Researcher: The target is the TipAS antibiotic-recognition domain-containing protein from Actinomycetes: MDEVSLYLDLVERVLREDPQQREGQAHMNALQRQWPDLAKQIAGTDLDPFSLDHRLPVYLAWVERQLGSSGSPADR

The starting nanobody, numbered sequentially rather than by an antibody scheme, is: QLQLVESGGGLVQAGGSMRLSCAASRNIRLYEMGWHRQAPGKQRELVAKIWHLRTDYADSVKGRFTISRDNTKNTVYLQMNSLKVEDTAVYYCAALSKITNETYWGQGTQVTVSS

Predicted structure:
């Protein structure tokens, strides 16, 4: 299973655990849970969507670059 | 360029069922996928959309239609049950990139519901 898909599944679980959180918050909480070194790289930077959901497109592009190339040439 | 090809349309009796498929030319996991339809003389309208595990439906189809996706096959489906004559339309697959906000459209497939 590719890691971007696993990440998106984890975001959904985090949202179900606390439905009141913002989407960007759920994304950073999911990243912290499974890829804490990646979360540390971006926390507090312009890439961090925790409080600013409008950053989600650029954040997701970054997530795909980190997680999306590791296992599947067929997804290209 | 993301390419989308719809299939599965045709003629069906009212009360019947039909499943539409939309095959994408590459991975769709970072796209919000959807089905829209356009009846003759009408504006194109959203029927259903799916982002990640979240779905949304037009009120007119809620409870009768189900959108689903299979990311391993790069395919999105629309299961249509309890079809009505007013569901007659050309159905289009759409993909909205969550990274670029660009939208890509298929060519459409005709669905005709006869009474």
């Amino acid at each position: 299973m590719d890691e971007v898909s696993l990440y998106l599944d984890l975001v959904e679980r985090v949202l179900r655990e606390d439905p009141q959180q913002r989407e960007g918050q759920a994304h950073m909480n999911a990243l912290q849970r499974q890829w804490p070194d990646l979360a540390k790289q971006i926390a507090g930077t312009d890439l961090d969507p925790f409080s600013l959901d409008h950053r989600l497109p650029v954040y997701l592009a970054w997530v795909e670059r980190q997680l999306g190339s590791s296992g599947s040439p067929a997804d290209r | 360029q993301l390419q989308l090809v719809e299939s599965g349309g045709g003629l069906v009796q009212a009360g019947g069922s039909m499943r539409l498929s939309c095959a994408a030319s590459r991975n769709i996991r970072l796209y919000e996928m959807g089905w829209h339809r356009q009846a003759p003389g009408k504006q194109r309208e959203l029927v259903a959309k799916i982002w990640h595990l979240r779905t949304d439906y037009a009120d007119s189809v809620k409870g009768r239609f189900t959108i689903s996706r299979d990311n391993t096959k790069n395919t999105v489906y629309l299961q249509m049950n309890s079809l009505k004559v007013e569901d007659t339309a050309v159905y289009y697959c759409a993909a909205l990139s969550k990274i670029t906000n660009e939208t890509y459209w298929g060519q459409g497939t005709q669905v005709t519901v006869s009474s």

Modeller: All structures and outcomes here are computed predictions, with no binding measurements behind them.

Researcher: The first step is N101Q in the binder's CDR3, where N101 has no consistent contact with the target. What happens?

Modeller: Predicted binding is improved, and this variant becomes the current lead. Q101 just grazes target P57. Its extra reach may help, though so faint a contact explains little.

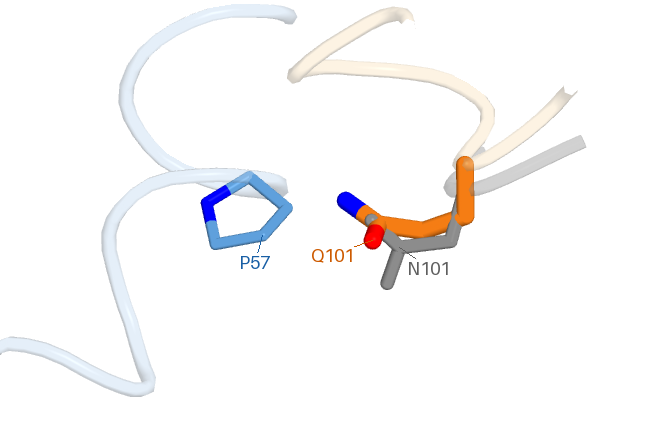
Binder replacement N101Q is shown near target P57, with the old side chain gray, the new one orange and the target blue. Here and below, any dashes link polar atoms that lie close in one sampled model; the discussion ignores those that don't recur across predictions.

Researcher: In the current lead, R29 in CDR1 rests against target L8 and forms a salt bridge with D9. What does R29N do?

Modeller: It reduces predicted binding, so R29 stays. Asparagine still meets target L8 and adds a hydrogen bond to S5, but that probably cannot make up for the lost charge pairing.

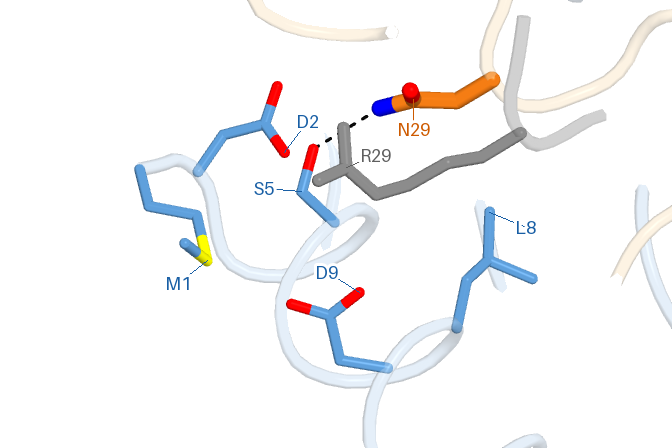
Binder replacement R29N appears with target S5, L8 and D9.

Researcher: Its neighbour L30 also lies against target L8. How does L30W fare?

Modeller: Predicted binding is greatly reduced, and leucine is kept. Tryptophan touches more of the target, reaching V4, L8, L60 and E64, so the contacts alone do not explain the loss. Its bulk may be hard to accommodate against these helices.

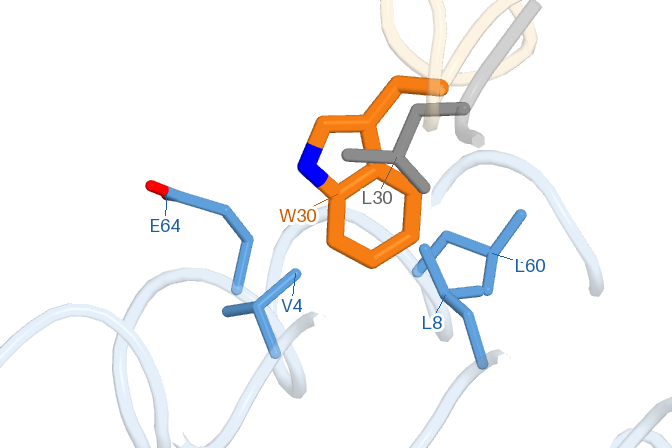
Binder replacement L30W is drawn among target V4, L8, L60 and E64.

Researcher: And L30Y, for the same leucine beside target L8?

Modeller: Here predicted binding is reduced, so L30 remains. Tyrosine contacts target V4 and L8. Elsewhere, binder R69 gains a salt bridge with target E12, while binder I99 loses target L60. This suggests that the ring shifts how the nanobody sits.

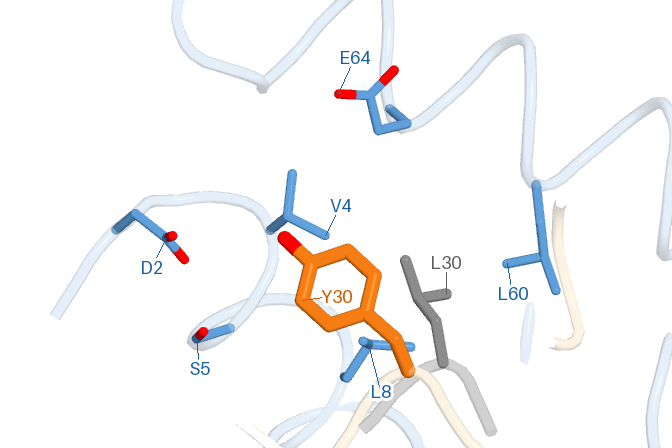
Target V4, L8, L60 and E64 accompany binder replacement L30Y.

Researcher: The next step combines R29H, L30F and I99L. Binder R29 and L30 touch target L8, R29 pairs with target D9, and I99 in CDR3 sits against target L60 and A61. What is the result?

Modeller: Predicted binding is sharply reduced, and none of the three is kept. The complex cannot be placed reliably, so there are no new contacts to interpret, and this step cannot assign the loss to any one replacement.

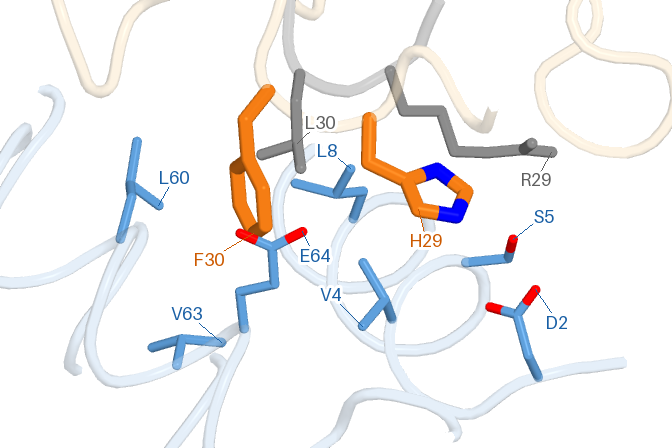
Binder replacements R29H and L30F are shown with target V4, S5, L8, L60 and E64.

Researcher: W51 in CDR2 lies against target E23 and hydrogen-bonds to it. What about W51N?

Modeller: That greatly reduces predicted binding, leaving the current lead in place. No dependable bound arrangement emerges. Asparagine can donate a hydrogen bond, but presumably lacks the reach and broad surface of the indole ring.

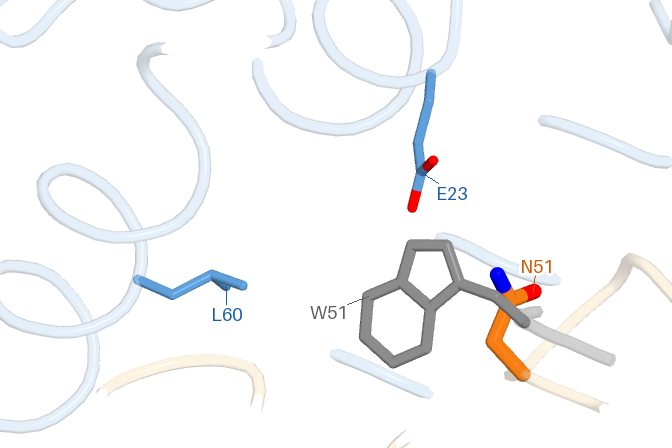
Binder replacement W51N appears beside target E23 and L60.

Researcher: Now take W51Y, H52L and L53I together in CDR2. W51 bonds to target E23. H52 touches target V11, E12, L15 and E23 and hydrogen-bonds to H27, while L53 meets target E12 and R16.

Modeller: Predicted binding is improved, and all three enter the current lead alongside Q101. Y51 touches target E23 without the hydrogen bond, L52 contacts target E12 and L15, and I53 spans target E12, L15 and R16. Better nonpolar coverage of that helix may be responsible, but this step does not separate the contributions.

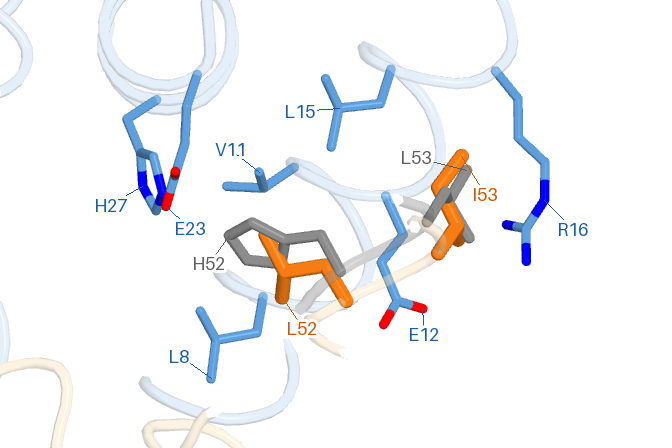
Binder replacements H52L and L53I are drawn with target E12, L15, R16, E23 and H27.

Researcher: Binder L52 now rests on target E12 and L15. What if L52H restores the histidine alone?

Modeller: Predicted binding is reduced, so L52 stays. Histidine touches target V11, E12 and L15 and regains its hydrogen bond to H27. This isolates a preference for leucine, perhaps because burying a polar ring costs more than the bond repays.

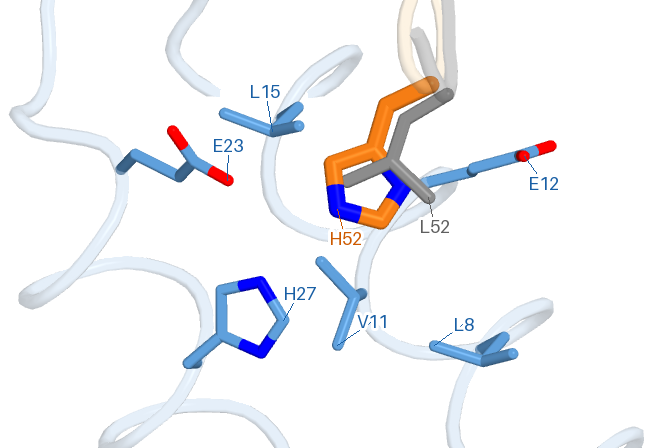
Binder replacement L52H is shown among target V11, E12, L15 and H27.

Researcher: Binder I53 lies across target E12, L15 and R16. How does I53R compare?

Modeller: It leaves predicted binding much reduced and is dropped. Arginine meets the same three residues, but brings its positive charge close to target R16. Repulsion is a likely contributor.

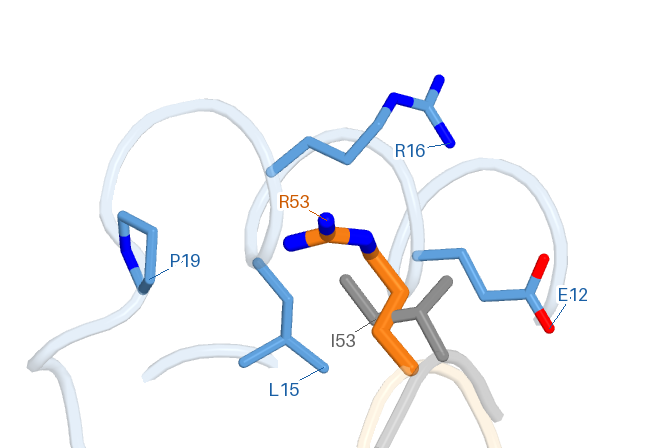
Target E12, L15, R16 and P19 are drawn around binder replacement I53R.

Researcher: What about I53W, putting an aromatic side chain at that same contact with target E12, L15 and R16?

Modeller: Predicted binding is again greatly reduced, and I53 is retained. The nanobody's placement is too uncertain to read contacts from. Tryptophan is uncharged, so size or shape may matter here as well.

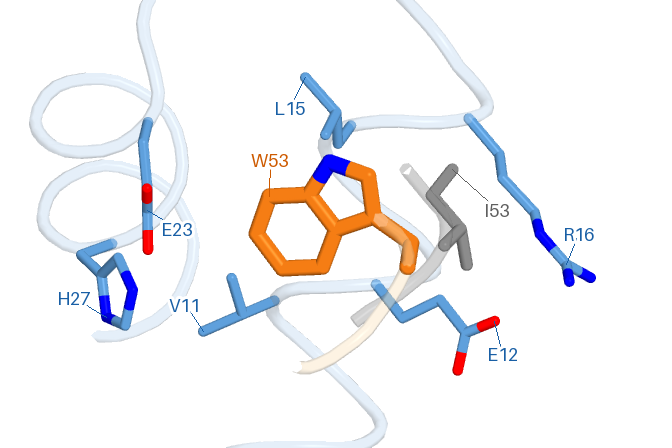
Binder replacement I53W appears with target E12, L15, R16 and E23.

Researcher: Next come N27D, I53T and I99P together. N27 in CDR1 brushes target S5, binder I53 covers target E12, L15 and R16, and binder I99 meets target L60 and A61. What follows?

Modeller: Strongly reduced predicted binding, so the set is discarded. There is no trustworthy bound structure. Threonine offers less nonpolar surface, proline constrains the backbone and aspartate adds a charge, but which of these matters is unresolved.

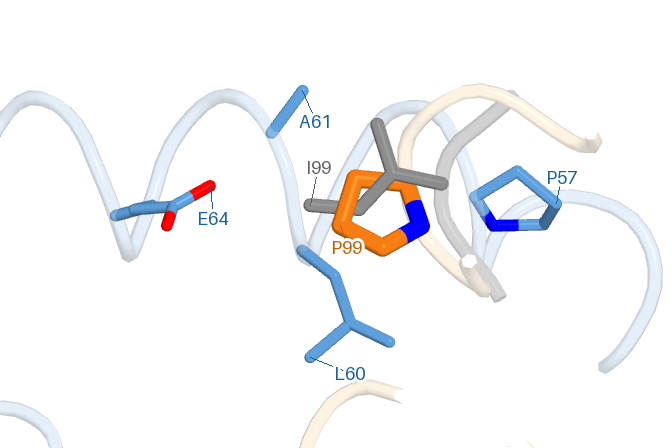
Binder replacement I99P is shown near target P57, L60, A61 and E64.

Researcher: And I99L by itself, exchanging the isoleucine against target L60 and A61 for its isomer?

Modeller: Predicted binding is greatly reduced, so I99 stays. Leucine touches the same two target residues, which leaves the loss unexplained by contacts. Isoleucine branches closer to the backbone, and that shape may suit the helix surface or the binder's loop better.

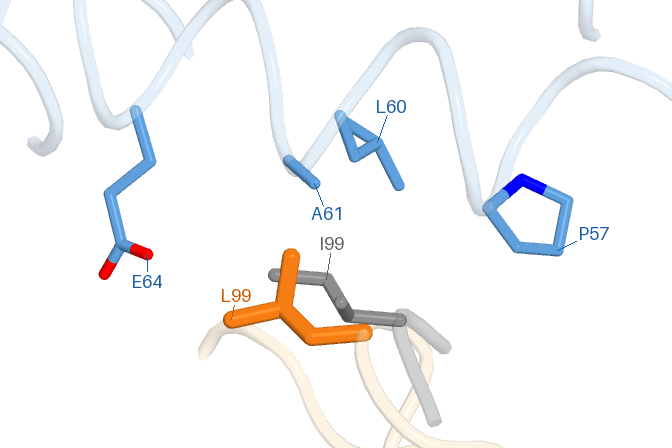
Target P57, L60, A61 and E64 accompany binder replacement I99L.

Researcher: Binder Q101 only skims target P57. Does Q101M make a difference?

Modeller: Predicted binding is essentially unchanged, and the current lead keeps Q101. Methionine makes fuller contact with target P57 to no evident benefit. Both side chains are longer than the original asparagine, so reach may count for more than polarity.

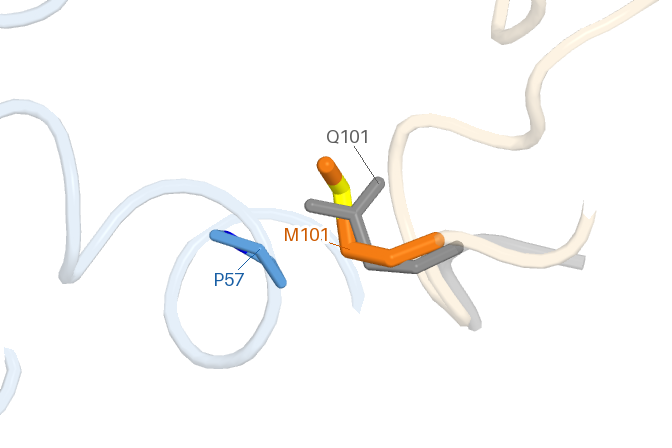
Binder replacement Q101M is drawn beside target P57.

Researcher: In the current lead, R29 touches target L8 and forms salt bridges with both D9 and E12. What does R29K give?

Modeller: A large reduction in predicted binding, so arginine remains. Lysine lies against target S5 and L8 but makes neither salt bridge. As asparagine also lacks that pairing, the likely need is for arginine's long reach and broad charged group. Positive charge alone seems insufficient.

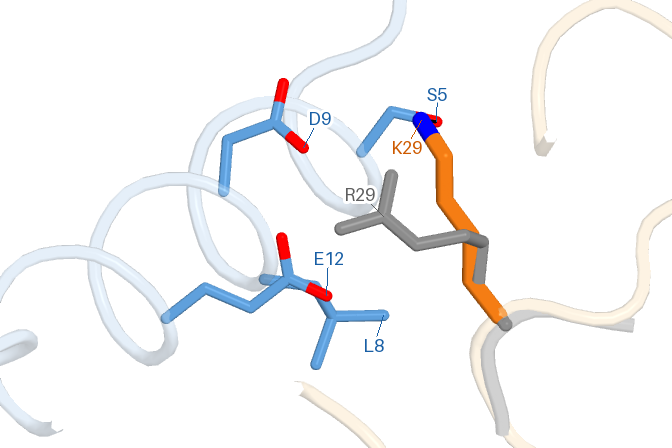
Binder replacement R29K appears among target S5, L8, D9 and E12.

Researcher: Binder Y51 rests against target E23. What happens with Y51W?

Modeller: Predicted binding is greatly improved, and W51 rejoins the current lead. It hydrogen-bonds to target E23 and presses against both E23 and L60. Binder R29 also gains a hydrogen bond to the backbone of target S5, while binder L30 trades target L60 for V4 and E64. The indole probably seats the interface better by combining a donor with a wide surface. The earlier CDR2 combination thus seems to improve despite its tyrosine.

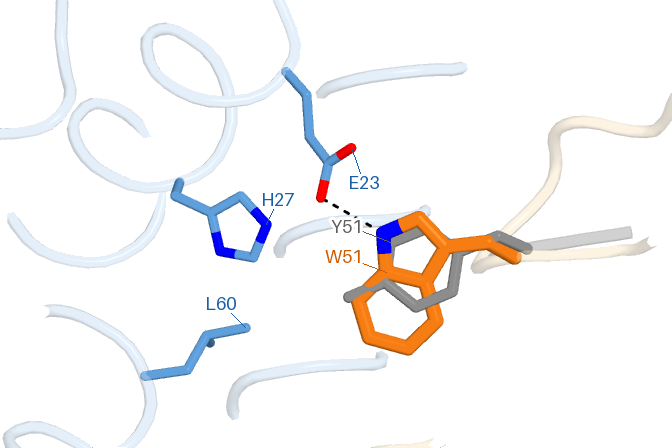
Binder replacement Y51W is shown with target E23, H27 and L60.

Researcher: Binder N27 makes glancing contact with target D2 and S5. How does N27T do?

Modeller: It leaves predicted binding about unchanged, and N27 is kept. Threonine has no persistent target contact, suggesting that this position contributes little.

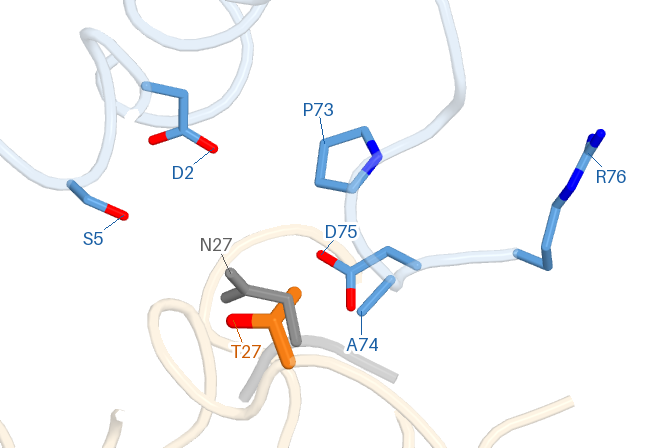
Binder replacement N27T appears with target D2, S5 and P73 through R76.

Researcher: R54 in CDR2 hydrogen-bonds to the target backbone at P19 and Q21. What is the effect of R54T?

Modeller: Predicted binding is roughly unchanged, so the current lead retains R54. Threonine makes no lasting contact, while binder L30 picks up target L60. The bonds to that target loop may be worth little in competition with water, or the new packing may offset their loss.

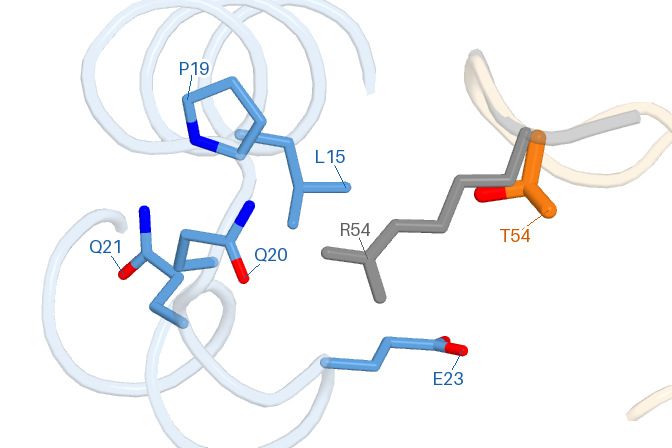
Binder replacement R54T is drawn near target P19, Q20 and Q21.

Researcher: Which design ranks highest overall?

Modeller: The variant carrying H52L, L53I and N101Q. Its interface is confidently modelled, and predicted binding is greatly improved over the start. Its sequence is: QLQLVESGGGLVQAGGSMRLSCAASRNIRLYEMGWHRQAPGKQRELVAKIWLIRTDYADSVKGRFTISRDNTKNTVYLQMNSLKVEDTAVYYCAALSKITQETYWGQGTQVTVSS

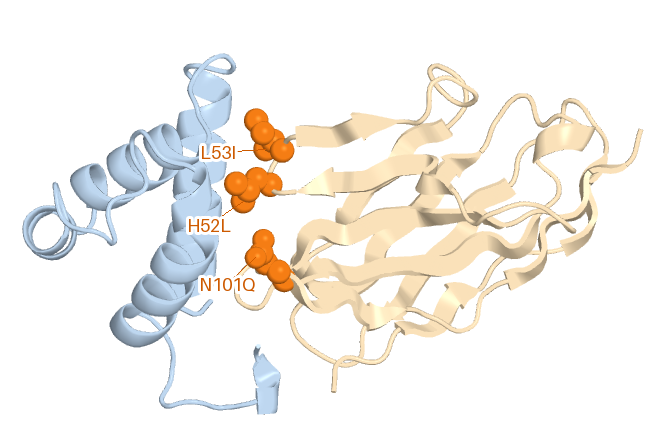
The whole final complex shows the target in pale blue and the binder in pale orange, with side chains that differ from the start as orange spheres.

Researcher: What does this target want from a binder?

Modeller: The predictions favor aliphatic side chains of particular shapes against its helices, together with two anchors. One is binder R29, which pairs with target D9 and E12. The other is binder W51, which bonds to target E23 and reaches L60.

Around them, they favor binder L30 against target V4, L8 and E64, binder L52 and I53 around target L15, and binder I99 against target L60, A61 and E64. Isoleucine's advantage over leucine at binder position 53 is never isolated. Glutamine or methionine suits binder position 101, while 27 and 54 each tolerate threonine.

In the binder, the predictions argue against lysine or asparagine at 29, large aromatic rings at 30, tyrosine or asparagine at 51, histidine at 52, arginine or tryptophan at 53, and even leucine at 99.